The target is a LuxR family transcriptional regulator, or possibly one domain of it.

Target sequence: MTGPSERIRVLIADDQPLVRRGVALALTPDPAFDVVAEADNGQRAVELAHQHRPHVVVMDIRMPVLDGVQATERLVRELPACRVLALSTFDMDEYVVASLRAGASGFLPKDVSPAELVAAVRTVHTGEAAVAPRLLTRLISAYVTASRRPQPPSQVPGACELTPREVEVWHLLATGLDNAEIASAMGISTSTVKNHITSIFAKLSVRDRAQAVISAYESGLVEARWANSAGWT

Starting nanobody (VHH), numbered sequentially rather than by an antibody scheme: QVQLVESGGGLVRTGGSLRLSCAASGSSVFIFRVKWYRQAPGLQREWIATIISSIIIEYASSVEGRFTGSRENEETVYLYLNNLEPEDTAVYYCEVLIQSDGRTYWGQGTQVTVSS

Folding the sequences together gives this model.
């Protein structure tokens, strides 16, 4: 809940003390944030998240004991109100995509500016992806294509409850359109798009946009064609 | 149980038009996605169009500008074939992805024959 008097509760999980300190220093000057705990491994991150019930966990992907992908999967399953912003090295790698599949709501490089970090935490807290919609779709479709085994469509839980309009919104968001672009394509207001997206998330039992995109690929509604074939053909 | 029927094929002269239909029947049927394919004698099955909604349609380059897909309702999709040429002669199939079970289904095909 992002009411005017409510602070965003943040847990920082990173095995590098300087990174943890840098993230904390970026957040603590802003009274909108409350850094409620810090963890130096994935197992401690899960334990502290249960204790402190943060809104957002800033999660390093590579940590000892329990890595950030495994910790993300547990947090998403065990603490549905908790959102995860993944931190990664400069290079995009399989761990970034795996963390999105595990339920992370976005990712950032570890060397981002304090302002970018603050903006990303706010974005994740509101349920938006902390990565551009087209980039998110491109990362997920690249991962799906790299598996080298086309998967047949599968039943996605709750997809049968979607109205025709909700299916259209779901498809458009999964192809990389932002809310304004979806609204323009359908001839409706951005407020109406947001209402559809809220309903889609509830019906599909997904926590955020990243998960909704993944579900669209799993259902076969969206296929990885042009964006991914450029690297294979 | 979902049943899928293609229809609307036939014999037409070069330059003519046909409307193909892909209709699903069964309890609580909603088509997520239709793919149209065609297969000429002795050739491999060729993808020609994908239709998801009135605004989300893709075409193969061989038919773009001549063929138009439309969605009439949750159960029925059309493919309008315009400016037909003899090389468009084939059996046309639809493959549908059904919302309720997440499975794909194929129809039996409808013959299109374009005479010179």
């Amino acid at each position: 809940m992002t009411g005017p008097s409510e602070r965003i509760r943040v847990l920082i999980a990173d095995d590098q003390p300087l990174v943890r300190r840098g993230v904390a220093l970026a957040l603590t000057p802003d009274p909108a944030f409350d850094v409620v705990a810090e963890a130096d491994n994935g197992q401690r991150a899960v334990e502290l998240a249960h204790q402190h019930r943060p809104h957002v966990v800033v999660m390093d992907i590579r940590m000892p004991v329990l890595d950030g992908v495994q910790a993300t999967e547990r947090l998403v399953r065990e603490l549905p109100a908790c959102r995860v912003l993944a931190l990664s090295t400069f290079d995009m790698d399989e761990y970034v995509v795996a963390s999105l599949r595990a339920g992370a709501s976005g990712f950032l490089p570890k060397d981002v500016s304090p302002a970018e970090l603050v903006a990303a935490v706010r974005t994740v807290h509101t349920g938006e992806a902390a990565v551009a919609p087209r980039l998110l779709t491109r990362l997920i479709s690249a991962y799906v294509t790299a598996s080298r085994r086309p998967q047949p469509p599968s039943q996605v839980p709750g997809a049968c409850e979607l109205t025709p309009r909700e299916v259209e919104v779901w498809h458009l968001l999964a192809t990389g359109l932002d809310n304004a672009e979806i609204a323009s394509a359908m001839g409706i207001s951005t407020s109406t798009v947001k209402n559809h997206i809220t309903s889609i998330f509830a019906k599909l039992s997904v926590r955020d946009r990243a998960q909704a995109v993944i579900s669209a690929y799993e259902s076969g509604l969206v296929e990885a064609r042009w964006a991914n074939s450029a690297g294979w053909t | 149980q979902v049943q899928l029927v293609e229809s609307g094929g036939g014999l037409v002269r070069t330059g003519g038009s046909l409307r193909l239909s892909c209709a699903a029947s069964g309890s609580s049927v909603f088509i997520f996605r239709v793919k149209w394919y065609r297969q000429a004698p002795g050739l491999q099955r060729e993808w020609i169009a994908t239709i998801i909604s009135s605004i989300i349609i893709e075409y193969a380059s061989s038919v773009e500008g001549r063929f138009t897909g439309s969605r009439e309702n949750e159960e029925t999709v059309y493919l309008y074939l315009n400016n037909l040429e003899p090389e468009d002669t084939a059996v046309y199939y639809c493959e549908v992805l059904i919302q309720s079970d997440g499975r794909t289904y194929w129809g039996q095909g409808t013959q299109v024959t374009v005479s010179s």

All structures and changes in binding described here are computed predictions, not measurements.

## Candidate 1: Arg33Lys

Arg33, in the nanobody's CDR1, forms a salt bridge with target Glu223 and a hydrogen bond to the backbone of target Gly220. With lysine in its place, the design is predicted to bind better and becomes the incumbent, the design that subsequent edits build on and are compared with. Lys33 makes the same interactions, so the contacts alone don't explain the gain.

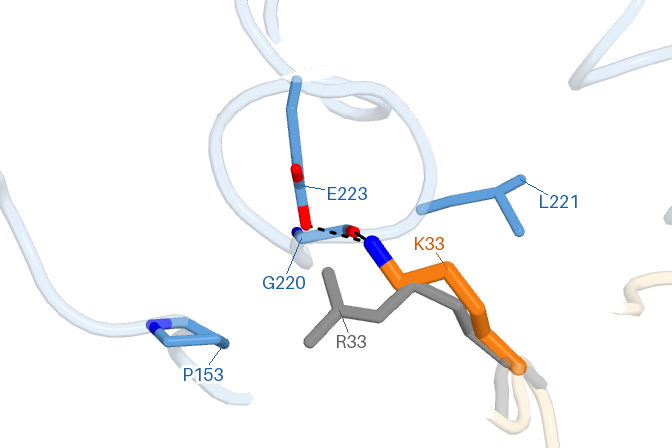
Arg33Lys beside target Gly220, Leu221 and Glu223, with the old side chain in gray, the new one in orange and target residues in blue. The close-ups each come from a single predicted structure, whose polar contacts are dashed; some don't hold up in repeat predictions, and the text doesn't count them.

## Candidate 2: Gly102Tyr

Gly102 in CDR3 only grazes target Pro153, Ser154 and Gln155, and this edit gives it a large aromatic side chain. The candidate is predicted to bind worse, so glycine stays.

Tyr102 rests against target Gln155 and Ala159 and hydrogen-bonds to the backbone of Val156 and Cys160. Meanwhile, binder Phe32 loses touch with target Trp170, and binder Ser100 loses its backbone hydrogen bond to target Gln155. Accommodating the ring may cost more than the new contacts return.

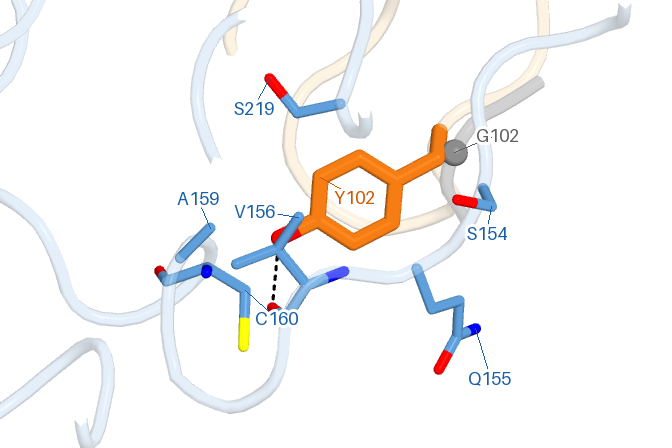
Gly102Tyr with target Gln155, Val156, Ala159 and Cys160.

## Candidate 3: Ile56Val

Ile56 in CDR2 lies against a target helix, touching Glu168, His171 and Leu172. Trimming it to valine gives a design predicted to bind worse, and the edit is dropped. Val56 still meets His171 and Leu172 but no longer reaches Glu168, suggesting that isoleucine's extra carbon provides useful coverage of the helix.

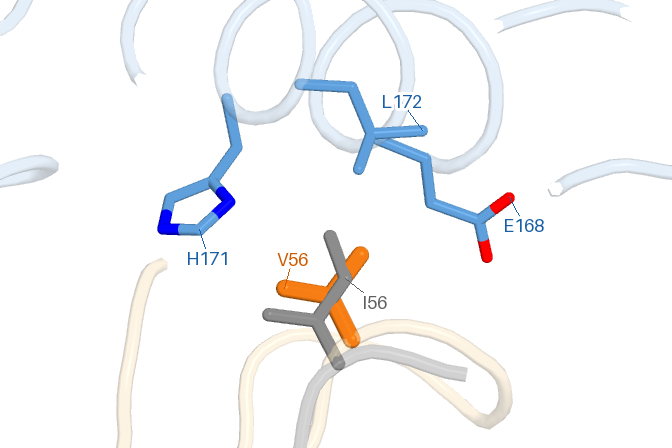
Ile56Val against target Glu168, His171 and Leu172.

## Candidate 4: Gly102Leu

Binder Gly102, still just skimming target residues Pro153 to Gln155, now becomes leucine. This candidate is predicted to bind better and takes over as the incumbent.

Leu102 settles against target Val156, Ala159 and Ser219. Nearby, binder Gln99 gains a hydrogen bond to the backbone of target Cys160, while some other CDR3 contacts lapse, including Ser100's bond to target Gln155. Leucine probably buries enough nonpolar surface to outweigh those losses, with a shape that fits better than tyrosine's.

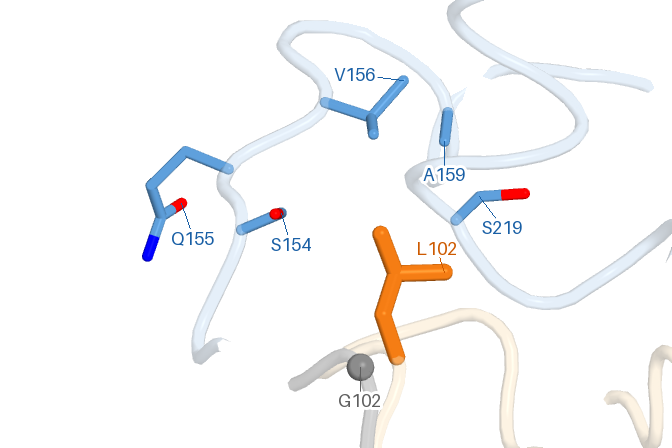
Gly102Leu with target Val156, Ala159 and Ser219.

## Candidate 5: Ile57Thr

Ile57 in CDR2, which has no lasting contact with the target, is replaced by the smaller, more polar threonine. Predicted binding is about the same, and the incumbent stays. Thr57 doesn't engage the target either, which likely explains the indifference.

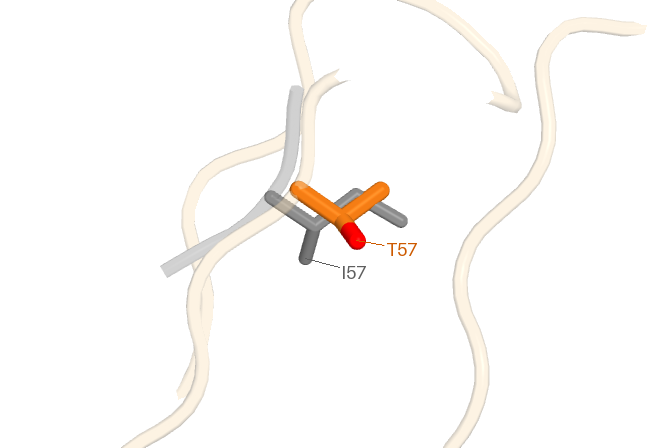
Ile57Thr, with no target residue near enough to be drawn.

## Candidate 6: Leu102Val

Valine replaces binder Leu102, which sits against target Val156, Ala159 and Ser219. The result is predicted to bind far worse, so leucine is kept. Val102 leaves that patch and touches target Pro153, Ser154 and Gln155 instead. Being hydrophobic is apparently not enough: valine is shorter and branches closer to the backbone, so it probably cannot reach the surface leucine covers.

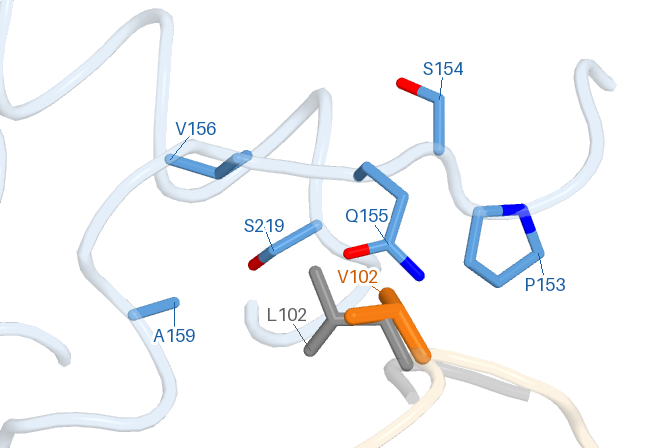
Leu102Val among target Pro153, Ser154, Gln155, Val156, Ala159 and Ser219.

## Candidate 7: Ile52Val

Ile52 in CDR2 touches target His171 and Leu221, and here it is shortened to valine. The design is predicted to bind about as well as the incumbent, which keeps its place. Val52 holds on to His171 and loses Leu221, while binder Lys33 picks up a hydrogen bond to the Leu221 backbone. Either the lost contact matters little or the new bond offsets it.

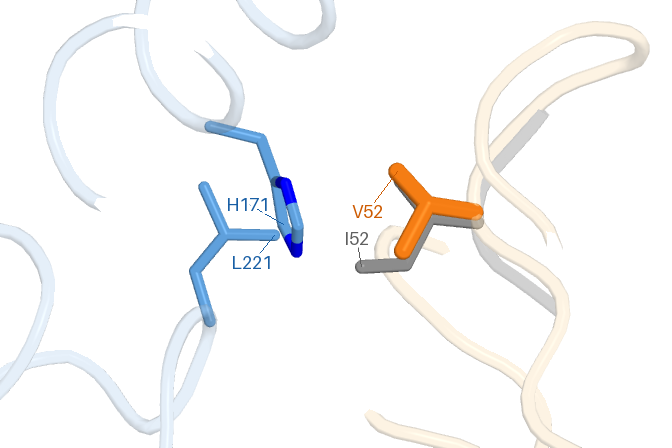
Ile52Val next to target His171 and Leu221.

## Candidate 8: Lys33Arg, Gln99Leu and Leu102Gly

Two edits restore starting residues: arginine replaces Lys33, the partner of target Gly220 and Glu223, and glycine replaces Leu102, which covers target Val156, Ala159 and Ser219. The third puts leucine at Gln99 in CDR3, which hydrogen-bonds to the target backbone at Ala159, Cys160 and Leu162. The combination is predicted to bind far worse and is discarded.

Arg33 keeps lysine's interactions, but Gly102 only brushes target Pro153. Leu99 touches Ala159 and Cys160, yet has no side-chain amide to bond with their backbone. That loss plausibly hurts, though its share can't be separated from the undoing of two earlier gains.

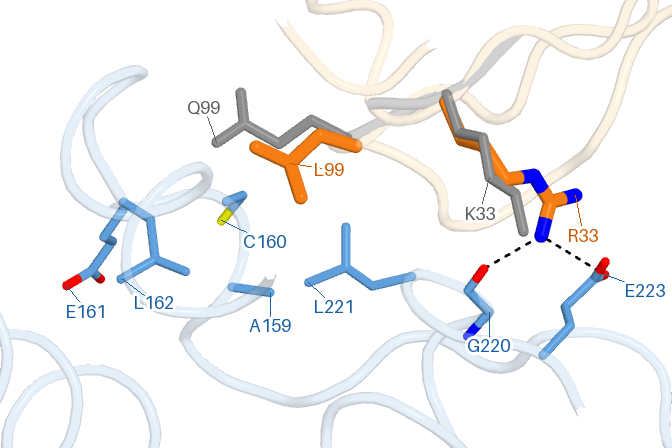
Gln99Leu and Lys33Arg with target Ala159, Cys160, Leu162, Gly220 and Glu223.

## Candidate 9: Phe30Ser, Phe32Leu and Ser54Asn

In CDR1, serine replaces Phe30, which touches target Pro164 and Val167, and leucine replaces Phe32, which touches target Ala159, Val167 and Trp170. In CDR2, asparagine replaces Ser54, which is in faint contact with target Glu168. The design is predicted to bind better, and all three edits enter the incumbent.

Leu32 rests on target Val167 and Leu221, while Ser30 and Asn54 make no persistent contact. Binder Gln99 also loses its hydrogen bond to target Cys160. Leucine may suit this nonpolar surface better than a bulky ring does, but no single edit can be credited.

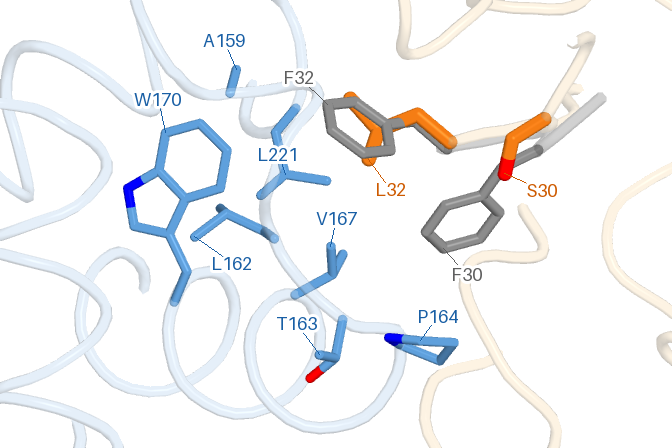
Phe32Leu and Phe30Ser with target Ala159, Pro164, Val167, Trp170 and Leu221.

## Candidate 10: Leu32Tyr, Ile52Gln and Leu102Phe

Three aliphatic binder residues change together. Leu32, on target Val167 and Leu221, becomes tyrosine; Ile52, on target His171 and Leu221, becomes glutamine; and Leu102, on target Val156, Ala159 and Seri219's patch, becomes phenylalanine. Predicted binding is far worse, and none is kept.

Tyr32 and Gln52 both lose Leu221, Phe102 loses Val156, and binder Leu97 comes away from target Gly220. Bulkier or more polar side chains seem to loosen the nonpolar fit, though the blame can't be divided among them.

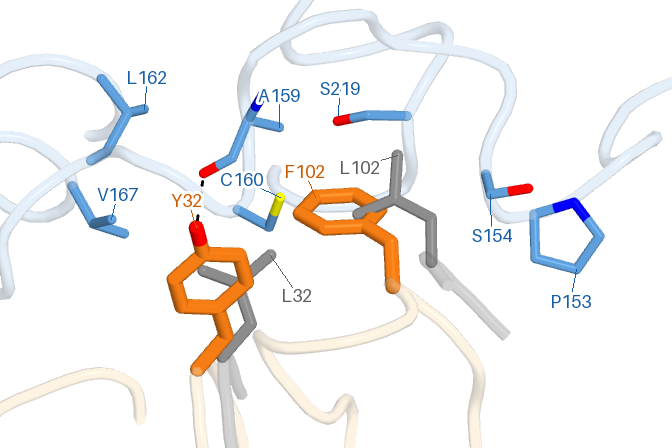
Leu102Phe and Leu32Tyr with target Ala159, Val167 and Ser219.

## Candidate 11: Ile56Thr

Threonine stands in for binder Ile56, which spans target Glu168, His171 and Leu172. This candidate is predicted to bind worse, leaving the incumbent unchanged. Thr56 touches only His171. Like valine, it is probably too short to cover this face of the helix, and its hydroxyl finds no target partner to compensate.

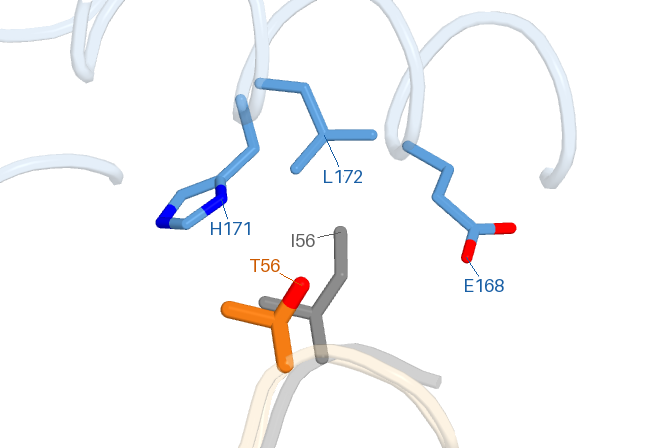
Ile56Thr beside target Glu168, His171 and Leu172.

## Candidate 12: Ile56Glu

The same isoleucine, lying across target Glu168, His171 and Leu172, is exchanged for negatively charged glutamate. The design is predicted to bind far worse, and Ile56 stays. Glu56 touches His171 and Leu172 and even hydrogen-bonds to His171, but the Glu168 contact is gone. Partly burying a carboxylate near another acidic residue likely costs more than the bond repays.

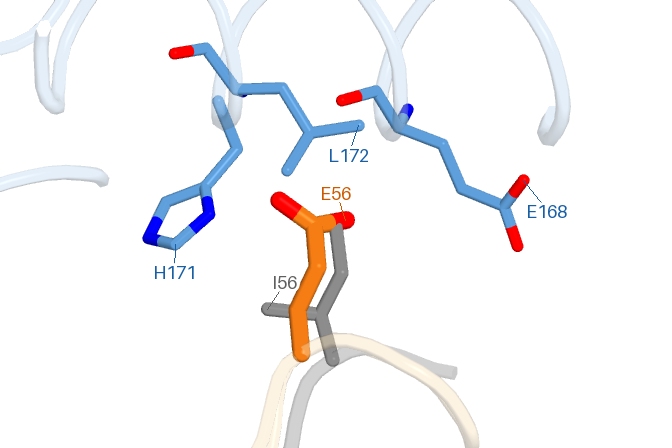
Ile56Glu with target Glu168, His171 and Leu172.

## Candidate 13: Ser100His

Ser100 in CDR3 makes only glancing contact with target Cys160. Changing it to histidine leaves predicted binding essentially unchanged, and the edit is not adopted. His100 is just as loosely associated with Cys160, so the larger side chain appears to add nothing to the interface.

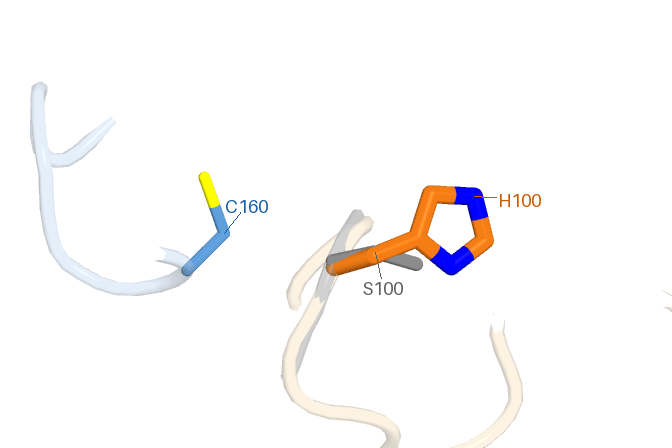
Ser100His near target Cys160.

## Candidate 14: Glu58Asp

Glu58 in CDR2 forms a salt bridge with target Arg225 and a hydrogen bond with target Asn228. With the shorter aspartate, the candidate is predicted to bind about equally well, and the incumbent keeps glutamate. Asp58 preserves the salt bridge but not the bond to Asn228, which suggests that this bond contributes little.

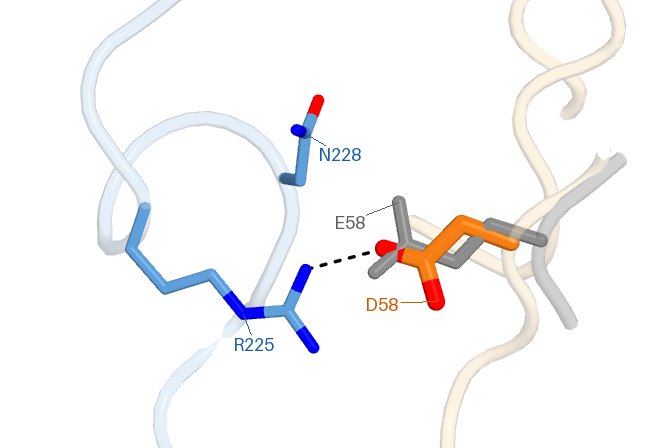
Glu58Asp with target Arg225 and Asn228.

## Candidate 15: Arg103Lys

Arg103 in CDR3 has no stable partner on the target, and swapping it for lysine preserves its positive charge. The design is predicted to bind neither better nor worse, so arginine remains. Lys103 also stays out of the interface, consistent with the neutral result.

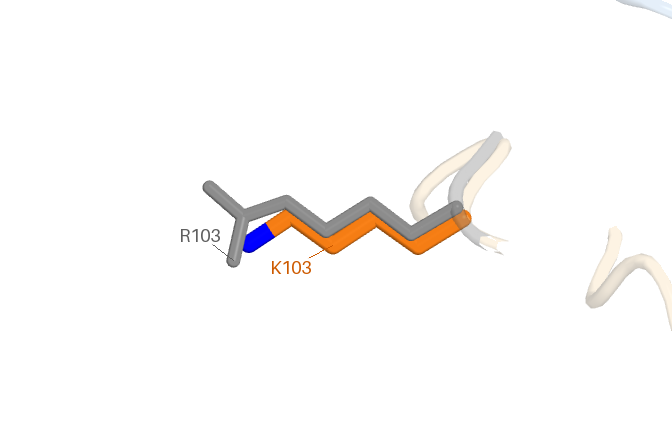
Arg103Lys, with no target residue close enough to appear.

## Candidate 16: Ile52Phe

Binder Ile52, in contact with target His171 and Leu221, is enlarged to phenylalanine. This version is predicted to bind worse and is set aside. Phe52 keeps those contacts and binder Lys33 gains a hydrogen bond to the Leu221 backbone, but binder Leu32 loses its hold on Leu221. Since the smaller valine is tolerated here, the ring may be crowding a shared surface.

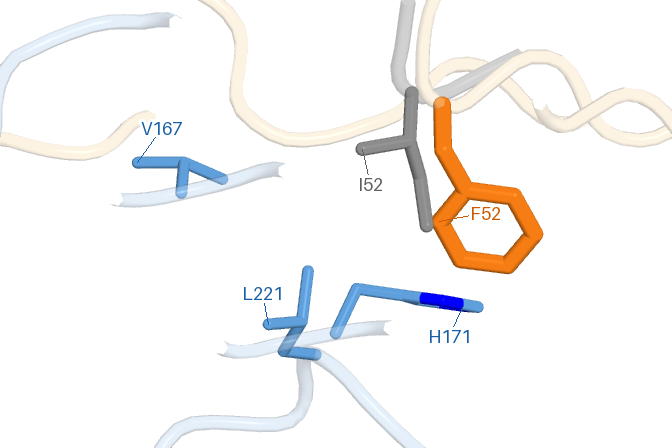
Ile52Phe among target Val167, His171 and Leu221.

## Candidate 17: Leu102Glu

Glutamate takes the place of binder Leu102 on the patch formed by target Val156, Ala159 and Ser219. The candidate is predicted to bind far worse, and leucine stays. Glu102 touches target Gln155 and Val156 and hydrogen-bonds to the Val156 backbone, but abandons Ala159 and Ser219. A charged group is probably a poor match for this largely nonpolar spot.

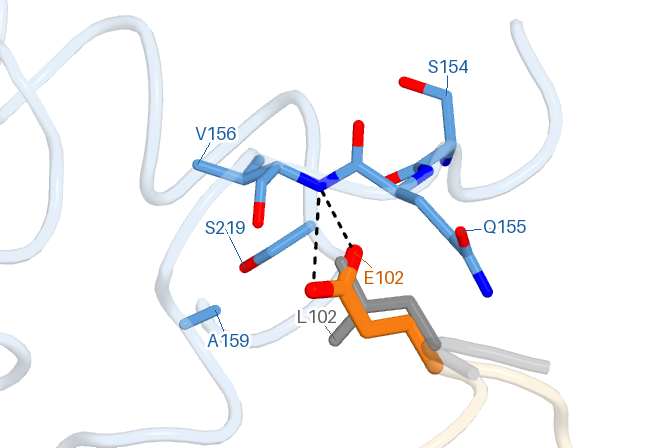
Leu102Glu with target Gln155, Val156, Ala159 and Ser219.

## What this target wants from a binder

The best design overall is candidate 9, which carries Phe30Ser, Phe32Leu, Arg33Lys, Ser54Asn and Gly102Leu. It is predicted to bind far better than the starting nanobody, with moderate confidence in the modelled interface.

Final sequence: QVQLVESGGGLVRTGGSLRLSCAASGSSVSILKVKWYRQAPGLQREWIATIISNIIIEYASSVEGRFTGSRENEETVYLYLNNLEPEDTAVYYCEVLIQSDLRTYWGQGTQVTVSS

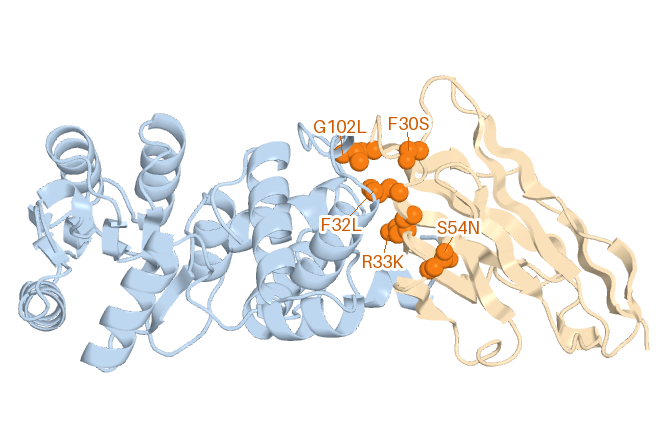
The final complex, with the target in pale blue, the binder in pale orange and the side chains that differ from the start as orange spheres.

The predictions favor well-fitted aliphatic side chains at the main nonpolar contacts. Leucine is the best residue tried at binder position 102, where it covers target Val156, Ala159 and Ser219. Isoleucine is the best tried at 56, across target Glu168, His171 and Leu172. Position 52 accepts isoleucine or valine against target His171. Leu32 fits against target Val167 and Leu221, although its support comes only from combined edits.

The favored design surrounds these with complementary polar groups. Binder Lys33, preferred over arginine, joins Lys35 in pairing with target Glu223. Either acidic residue at position 58 can pair with target Arg225, and binder Gln99 hydrogen-bonds to the target backbone at Ala159 and Leu162. The roles of Lys35 and Gln99 rest mainly on their modelled contacts, as neither is edited alone.

The predictions argue against shortening the side chain or introducing glutamate at binder positions 56 and 102, and against aromatic rings at 52 and 102. At 56 and 102, a new hydrogen bond does not appear to make up for a poorer fit. The edits tried at 57, 100 and 103, which have little or no contact with the target, leave predicted binding about where it was.